Nanobody mutations against ABC-three component system middle component 5

The target is ABC-three component system middle component 5 from Rhodobacterales, possibly a single domain of it.

Target sequence: MIGRLWFAQLDIYDCMRRMACLMSLRPDGFFRERLYILDFYFANSPMLHHTKMKIDVRSQFRELRIPRPEKSFVTYPSARLLFHQMEPVQKDALSALLGKGLAQPVKDDPRVLTLSAEGRSLYDSKLRHHIDDHEIDLATFLIEDFGPVGEDGMRALRESTGLRRAS

Starting nanobody, numbered sequentially along the chain: QVQLQESGGGLVQPGGSLRLSCAASGRTSNIVAASWFRQAPGKEREFVAVAMWIFGITFYADSVQGRFTVSRDDAKNTVYLQMNSLKPEDTAVYYCAILLREGTNKYSVYWGQGTQVTVSA

In silico complex, binder last:
């Protein structure tokens, strides 16, 4: 009962924590859609087992030792449904990071979002303490192997995940 | 391994003010949020306000928005609830709650003992 009230505020906090972690590990920044999709898998890592990965990427993924969803979850909501259900929380979290000046658009391309100097300072001094080593490993995989920025923009990430969100 | 000490409750007339304090001691580096709840006799405990530890974010229940202010002193690991323009319906036992991160997706909640606030003419 009492936990439901905490869960609402926790979801936004936790999403801000995850997004700041991703931005800290990729200083070049993110398009909103890429950030949303990678944040989804950061929060729901077992769903990565249901994505299309090239052989070398899947080899890196196996090193993370993320358990498969159990078969008792046959009625588990699809990744597309869960991703759309997260949309309000992700938008609120990103709006909060931007509104507090912790994230900002990049000068040369305002569609790309990065941590500000203030956001970097907060991450390094406080938030990093709330990110464990396994989370760093997962976020690094998501950025470097699973969803790197490529010449085809968002196409590869959308194809591998089946996820999309209009910006 | 967190101990909470609440103080500041009491009897006050309608329109008056009180300031509640909740001091946390022990292992406090993992604090995610500090929150105030209240429970009137015969009613369920309800959310009042929360201060998130990291991002400087606060949230309030609609019934107290604009009248109550939650704040914190990081040096003392203390959270405050400034209650202004108090009404008889604010009468309740007020509880401090601290949310700690234990690990990946693992959180613990610690509760204070409660402090009585009574608003009566």
């Amino acid at each position: 009962m009492i936990g439901r009230l905490w869960f609402a505020q926790l979801d936004i906090y936790d999403c801000m924590r995850r997004m700041a972690c991703l931005m800290s590990l990729r200083p070049d920044g993110f398009f909103r859609e890429r950030l949303y999709i990678l944040d989804f898998y950061f929060a729901n890592s077992p769903m990565l087992h249901h994505t299309k990965m090239k052989i070398d990427v899947r080899s890196q993924f196996r090193e993370l030792r993320i358990p498969r969803p159990e078969k008792s979850f046959v009625t588990y909501p699809s990744a597309r449904l869960l991703f759309h259900q997260m949309e309000p929380v992700q938008k609120d979290a990103l709006s909060a990071l931007l509104g507090k000046g912790l994230a900002q658009p990049v000068k040369d391309d305002p569609r790309v979002l990065t941590l500000s100097a203030e956001g970097r300072s907060l991450y390094d001094s406080k938030l990093r303490h709330h990110i464990d080593d396994h989370e760093i490993d997962l976020a690094t995989f998501l950025i470097e192997d699973f969803g790197p920025v490529g010449e085809d923009g968002m196409r590869a990430l959308r194809e591998s995940t089946g996820l999309r969100r209009a910006s | 391994q967190v101990q909470l000490q609440e103080s500041g409750g009491g009897l006050v007339q309608p329109g008056g003010s009180l300031r509640l304090s909740c001091a946390a001691s022990g292992r406090t580096s993992n604090i995610v949020a500090a929150s105030w709840f209240r429970q009137a006799p015969g009613k369920e405990r309800e959310f009042v306000a929360v201060a998130m530890w990291i991002f400087g974010i606060t949230f309030y229940a609609d019934s107290v928005q604009g009248r109550f202010t939650v704040s914190r002193d990081d040096a003392k690991n203390t959270v405050y609830l400034q209650m202004n323009s108090l009404k008889p319906e604010d009468t309740a036992v007020y509880y401090c709650a601290i949310l700690l991160r234990e690990g990946t997706n693992k959180y613990s909640v610690y509760w204070g003992q409660g402090t009585q606030v009574t608003v009566s003419a």

All structures and binding effects here are model predictions, and experiments might show something different.

The first design, A34I/F55L, is predicted to bind worse than the starting nanobody, which remains the baseline. In CDR2, F55 sits in a largely hydrophobic pocket formed by target Y13, M16, R17, L97, L102, L122 and L127. Leucine reaches only Y13, M16 and L127, and the salt bridge from framework D74 to target K126 also disappears. Position 34 in CDR1 has no lasting contact in either form. An underfilled pocket is the likely cause, although A34I could contribute.

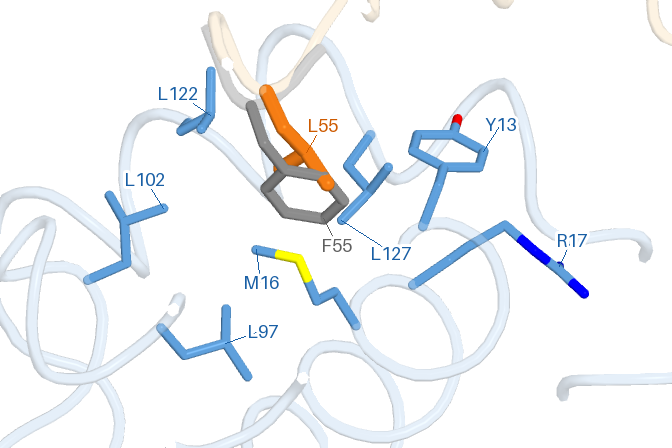
F55L is shown with the old side chain in gray, the new one in orange, and target residues including Y13, M16, L102 and L127 in blue. These views use one predicted model apiece and draw its polar contacts as dashes; some don't hold up in repeat predictions, and the text doesn't count them.

M52E, in CDR2, is predicted to stabilize the complex and becomes the baseline. Methionine lies against target Q9 and Y13, whereas glutamate keeps only Y13. Nearby, a backbone hydrogen bond to target K100 passes from binder G56 to F55, while framework F37 and F47 lose touch with target I2 and L5, respectively. Glutamate forms no salt bridge, and the contacts do not readily explain the gain.

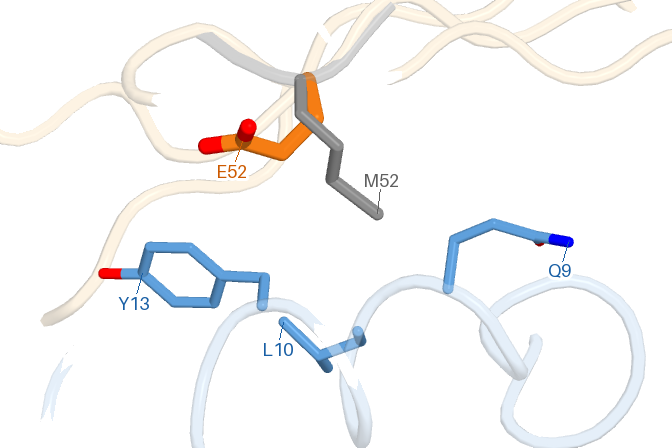
M52E is shown beside target Q9, L10 and Y13.

With F55W/R101N, predicted binding is worse than for the M52E baseline. Tryptophan adds a hydrogen bond to the backbone of target Y13 but gives up the contact with R17 and the backbone bond to K100. In CDR3, R101 had engaged target H130 and formed salt bridges with D132 and E135; the shorter, neutral asparagine offers only a hydrogen bond to E135. The nanobody also shifts on the target, and either mutation could be responsible for the loss.

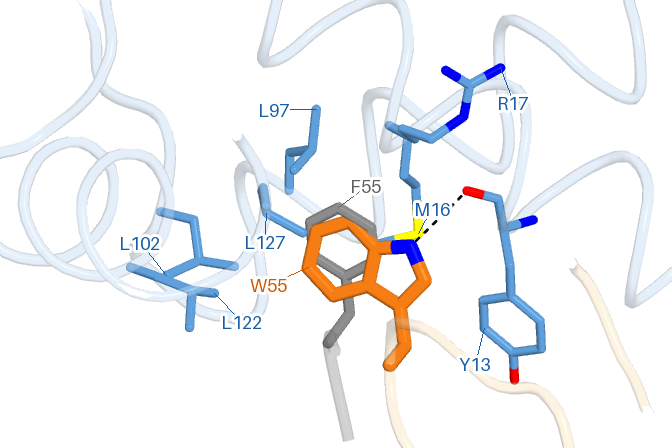
F55W is shown among target Y13, M16, R17, L102, L122 and L127.

T104V, in CDR3, is predicted to destabilize the complex. Threonine hydrogen-bonds to target D132 through both its backbone and its side chain. Valine is similar in size and keeps the backbone bond, but replaces the hydroxyl with a methyl group and rests against target D132 and E135. The cost probably comes from placing a nonpolar group beside carboxylates that need hydrogen-bond partners.

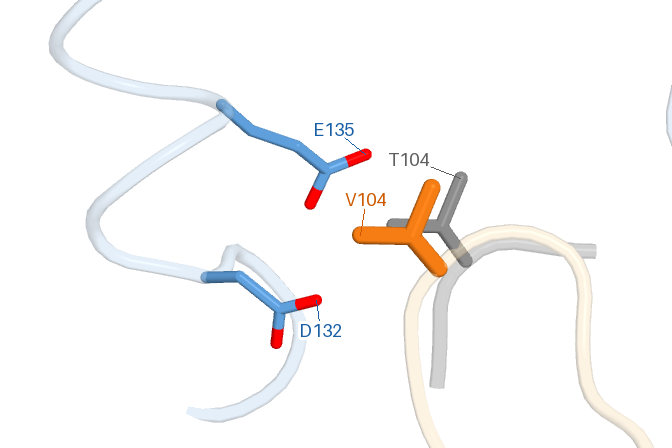
T104V is shown next to target D132 and E135.

The pair F59L/L99Y is predicted to bind worse than the baseline. In CDR2, leucine at 59 keeps phenylalanine's contact with target Q9. In CDR3, L99 only grazes target L10, while the larger tyrosine presses against F7 and L10. Elsewhere, binder F47 and Y107 gain contacts, but S35 leaves target W6 and D74 loses its salt bridge to target K126. Added packing need not mean a better design, though the effects of these mutations cannot be separated.

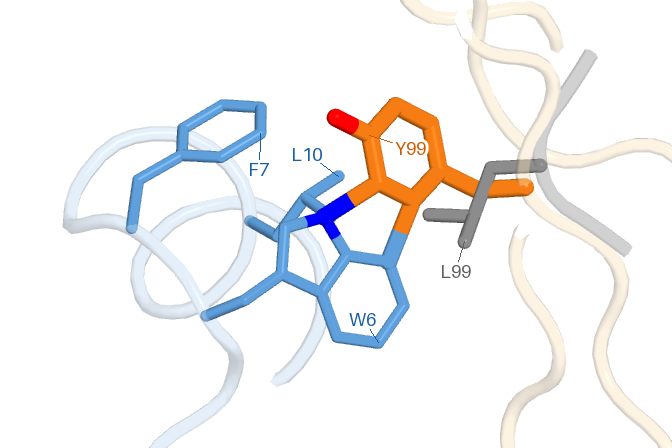
L99Y is shown with target W6, F7 and L10.

Combining I31M/I57V/F59L is predicted to destabilize the complex. Position 31 in CDR1 only brushes target H130 with either side chain. In CDR2, shortening I57 to valine trades packing against target Q9 for a faint contact with K100, while binder L59 still meets Q9. The salt bridge from binder D74 is again lost. Both designs containing F59L share that loss, which casts suspicion on the mutation without isolating it.

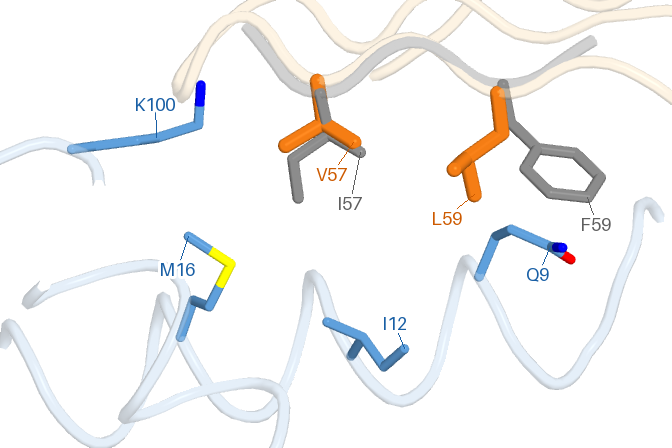
I57V and F59L are shown near target Q9, I12, M16 and K100.

Y107F leaves predicted binding about the same and is not kept. This CDR3 tyrosine lightly touches target Y13 and D14, and phenylalanine has no consistent contact. Binder R101 changes partners, exchanging its bonds to target H130 and D132 for a hydrogen bond to Y13 and a salt bridge with D14. The tyrosine hydroxyl appears dispensable, perhaps because these exchanges balance out.

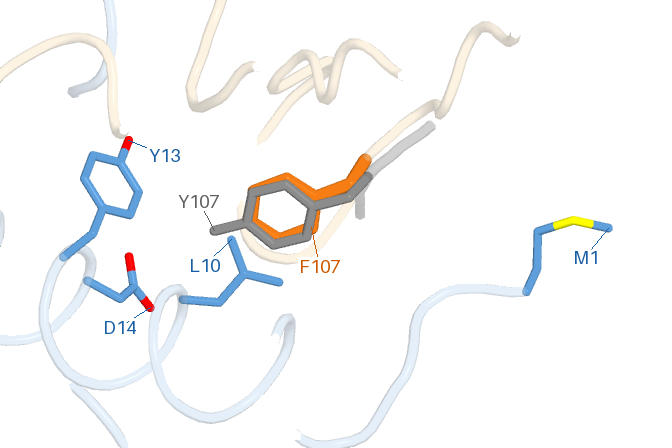
Y107F is shown with target M1, L10, Y13 and D14.

L99I makes no appreciable difference to predicted stability, so M52E remains the baseline. Leucine's marginal contact with target L10 vanishes with isoleucine. Both side chains are hydrophobic and equal in size, and there seems to be little interaction here to lose.

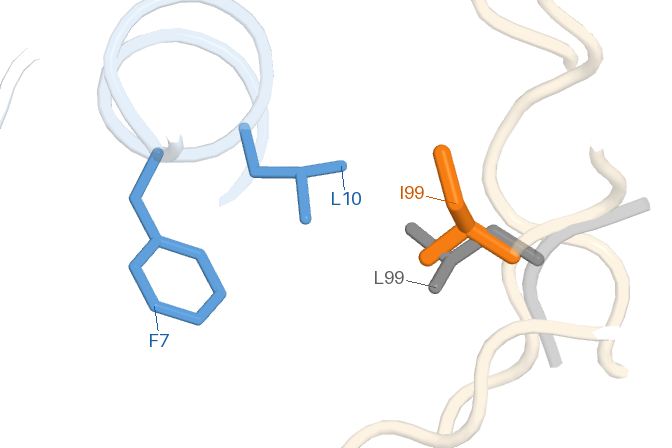
L99I is shown beside target F7 and L10.

The CDR2 design I54V/G56P is predicted to bind worse. I54 lies against target Y13, L122, L127 and H130, and the smaller valine no longer reaches L122. Proline makes a backbone hydrogen bond to target K100, which glycine had only skimmed, but binder F55 loses its own bond to that lysine. Reduced hydrophobic packing or proline's restriction of the loop backbone could each account for the result.

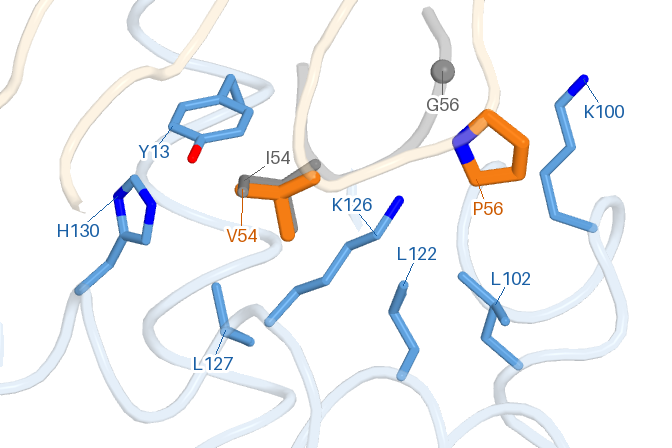
I54V and G56P are shown with target Y13, K100, L122, L127 and H130.

I57L/R101W is predicted to bind better, and both mutations join M52E in the baseline. Leucine at 57 moves the contact from target Q9 to Y13 and M16, which also line the pocket around binder F55. Tryptophan at 101 gives up arginine's salt bridges and lies along target H129, H130, I131 and D132. It also removes a positive charge from the vicinity of target R17. Broader packing and relief of repulsion plausibly outweigh the lost salt bridges, though neither mutation can be credited alone.

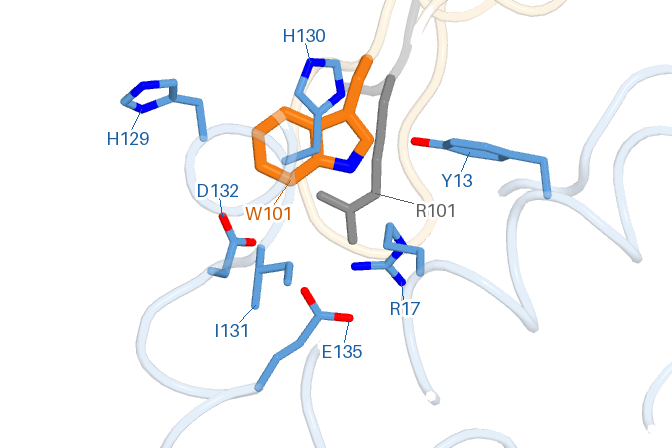
R101W is shown with target R17, H129, H130, I131, D132 and E135.

F55I/F59E/Y107H is predicted to destabilize the complex greatly. Isoleucine at 55 touches target M16, A96, K100 and L102 but loses much of the pocket, including Y13, L122 and L127. Glutamate at 59 scarcely reaches target Q9, where phenylalanine covered Q9 and I12. Histidine at 107 swaps light contacts around target D14 for F7 and L10. The nanobody shifts, and its L57 separates from target Y13 and M16. Removing both CDR2 phenylalanines may undermine the seating of the whole loop.

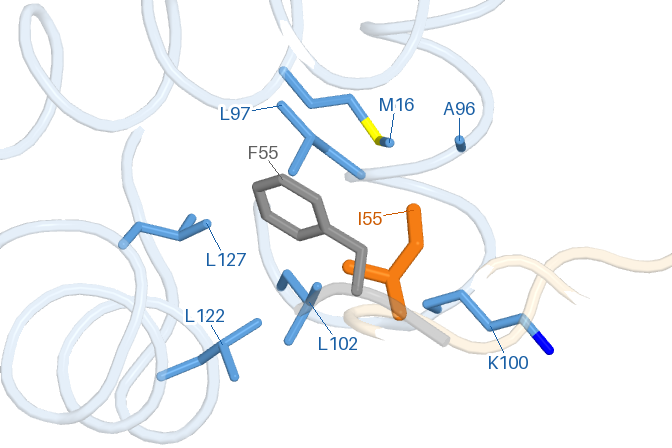
F55I is shown among target M16, A96, K100, L102, L122 and L127.

Predicted binding is essentially unchanged by A33G/L99M, and the baseline stays. In CDR1, glycine loses alanine's slight contact with target L10. Methionine at 99 lies against target F7 and L10, whereas leucine in this baseline meets L5 and W6. Binder S35 and V50 also pick up contacts on that helix, suggesting that its surface accepts several comparable packing arrangements.

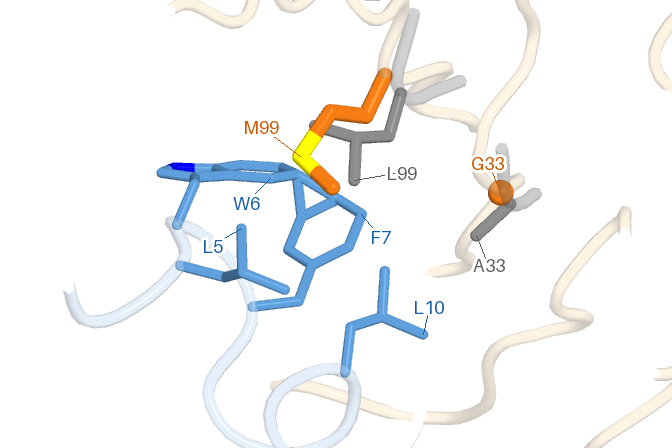
L99M and A33G are shown beside target L5, W6, F7 and L10.

F55W on its own is predicted to bind worse. Tryptophan retains most of the pocket contacts and the backbone bond to target K100, trades R17 for A20, and adds a hydrogen bond to the backbone of Y13. These contacts look favorable and do not explain the loss. One possibility is that the larger ring fits the pocket less comfortably than phenylalanine does.

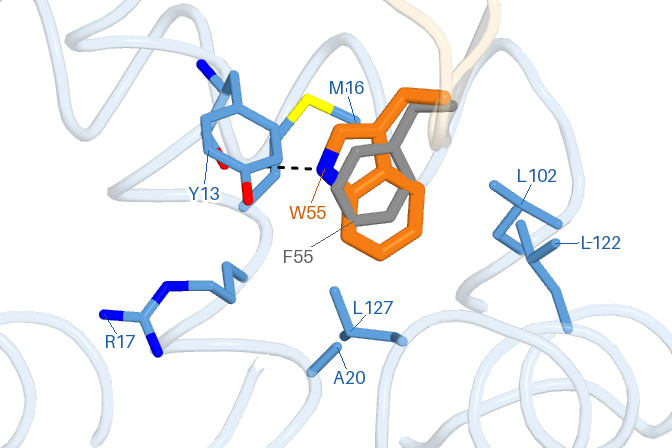
F55W is shown with target Y13, M16, R17, A20 and L127.

L99I, now in the baseline carrying I57L/R101W, is predicted to bind about equally well and is not retained. Its contacts move from target L5 and W6 to W6 and F7, and binder W101 loses touch with target H129. Position 99 again appears tolerant of similarly sized hydrophobic side chains.

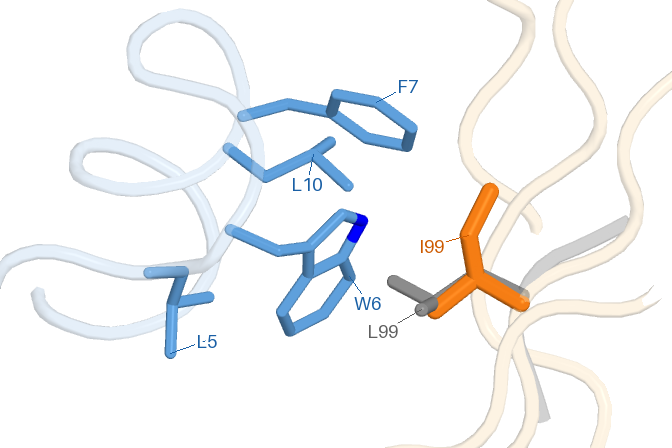
L99I is shown with target L5, W6, F7 and L10.

S35V/F59D is predicted neither to stabilize nor to destabilize the complex, leaving the baseline in place. In CDR1, valine reaches target F7 where serine had no regular partner. Aspartate at 59 keeps target Q9 but loses I12, which binder L57 now touches. The new hydrophobic contacts may offset the missing ring, so an aromatic residue at 59 does not seem essential.

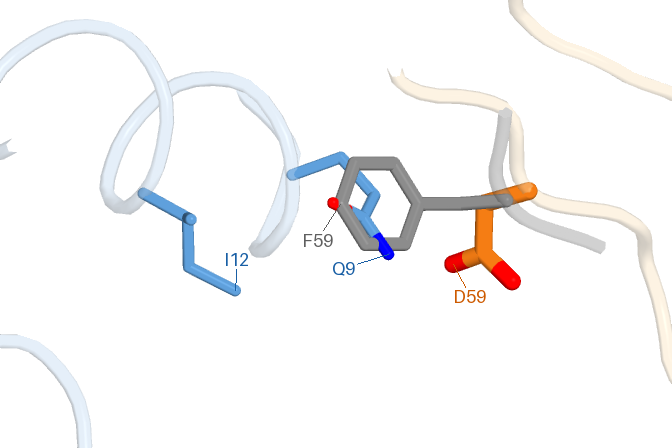
F59D is shown next to target Q9 and I12.

A33L/E52L/G103S is predicted to stabilize the complex and becomes the baseline. Where alanine at 33 only grazed target L10, leucine rests against W6. That target tryptophan also gains a hydrogen bond from binder S35 and packing from F37. Leucine at 52 keeps the contact with target Y13, and position 103 in CDR3 stays at the fringe of target D132. Better enclosure of W6 is a plausible explanation, although the individual contributions are unknown. The improvement also suggests that position 52 does not need a negative charge.

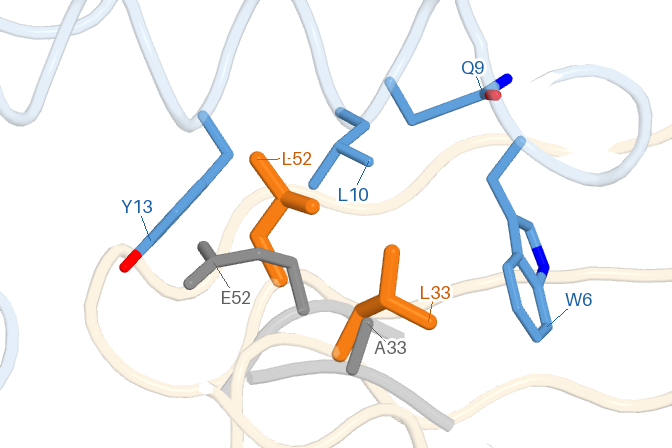
E52L and A33L are shown with target W6, Q9, L10 and Y13.

With V50Y/F55W, the nanobody is predicted to bind far worse. In CDR2, V50 already touches target W6 and Q9. Tyrosine extends to target L5, but binder S35 loses its hydrogen bond to W6 and binder F47 loses its packing there. Tryptophan at 55 again bonds to the backbone of target Y13 and adds contacts with R17, L97 and L122. F55W was unfavorable alone in an earlier baseline, and tyrosine may compound the problem by crowding target W6.

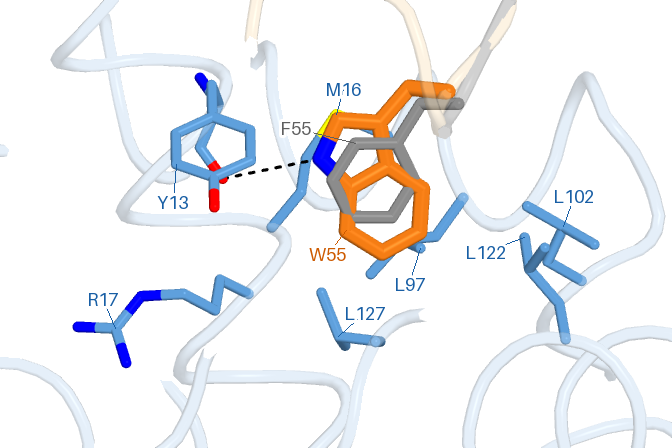
F55W is shown amid target Y13, M16, R17, L97, L102, L122 and L127.

The best design overall carries A33L/M52L/I57L/R101W/G103S relative to the starting nanobody. It is predicted to bind far better than the start, and its interface is modelled with confidence.

Final sequence: QVQLQESGGGLVQPGGSLRLSCAASGRTSNIVLASWFRQAPGKEREFVAVALWIFGLTFYADSVQGRFTVSRDDAKNTVYLQMNSLKPEDTAVYYCAILLWESTNKYSVYWGQGTQVTVSA

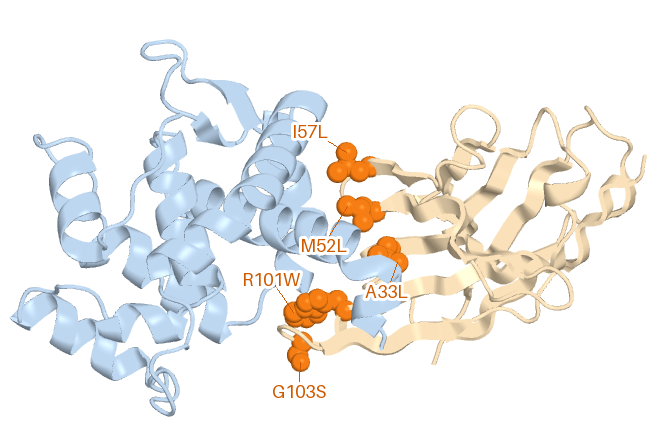
The whole final complex is shown with the target in pale blue, the binder in pale orange, and side chains that differ from the start as orange spheres.

The predictions favor a binder with a hydrophobic CDR2 fitted against target Y13, M16 and the neighboring leucines. Phenylalanine is the preferred residue among those tried at binder position 55. In the best design it is accompanied by isoleucine at 54, leucines at 52 and 57, and a glycine at 56 whose backbone bonds to target K100. Around target W6, the favored arrangement combines binder L33, F37, F47 and V50 with a hydrogen bond from S35. In CDR3, it pairs a broad aromatic side chain at 101, lying along target H129 to D132, with a hydroxyl at 104 for target D132, H134 and E135. Framework D74 adds a salt bridge to target K126.

Binder positions 99 and 107 tolerate conservative changes. The clearest things to avoid are tryptophan at 55 and loss of the hydroxyl at 104, each predicted to weaken binding on its own. Smaller aliphatic residues at 54 or 55, proline at 56, leucine at 59, and tyrosine at 50 or 99 also look unfavorable, although that evidence comes only from combined mutations.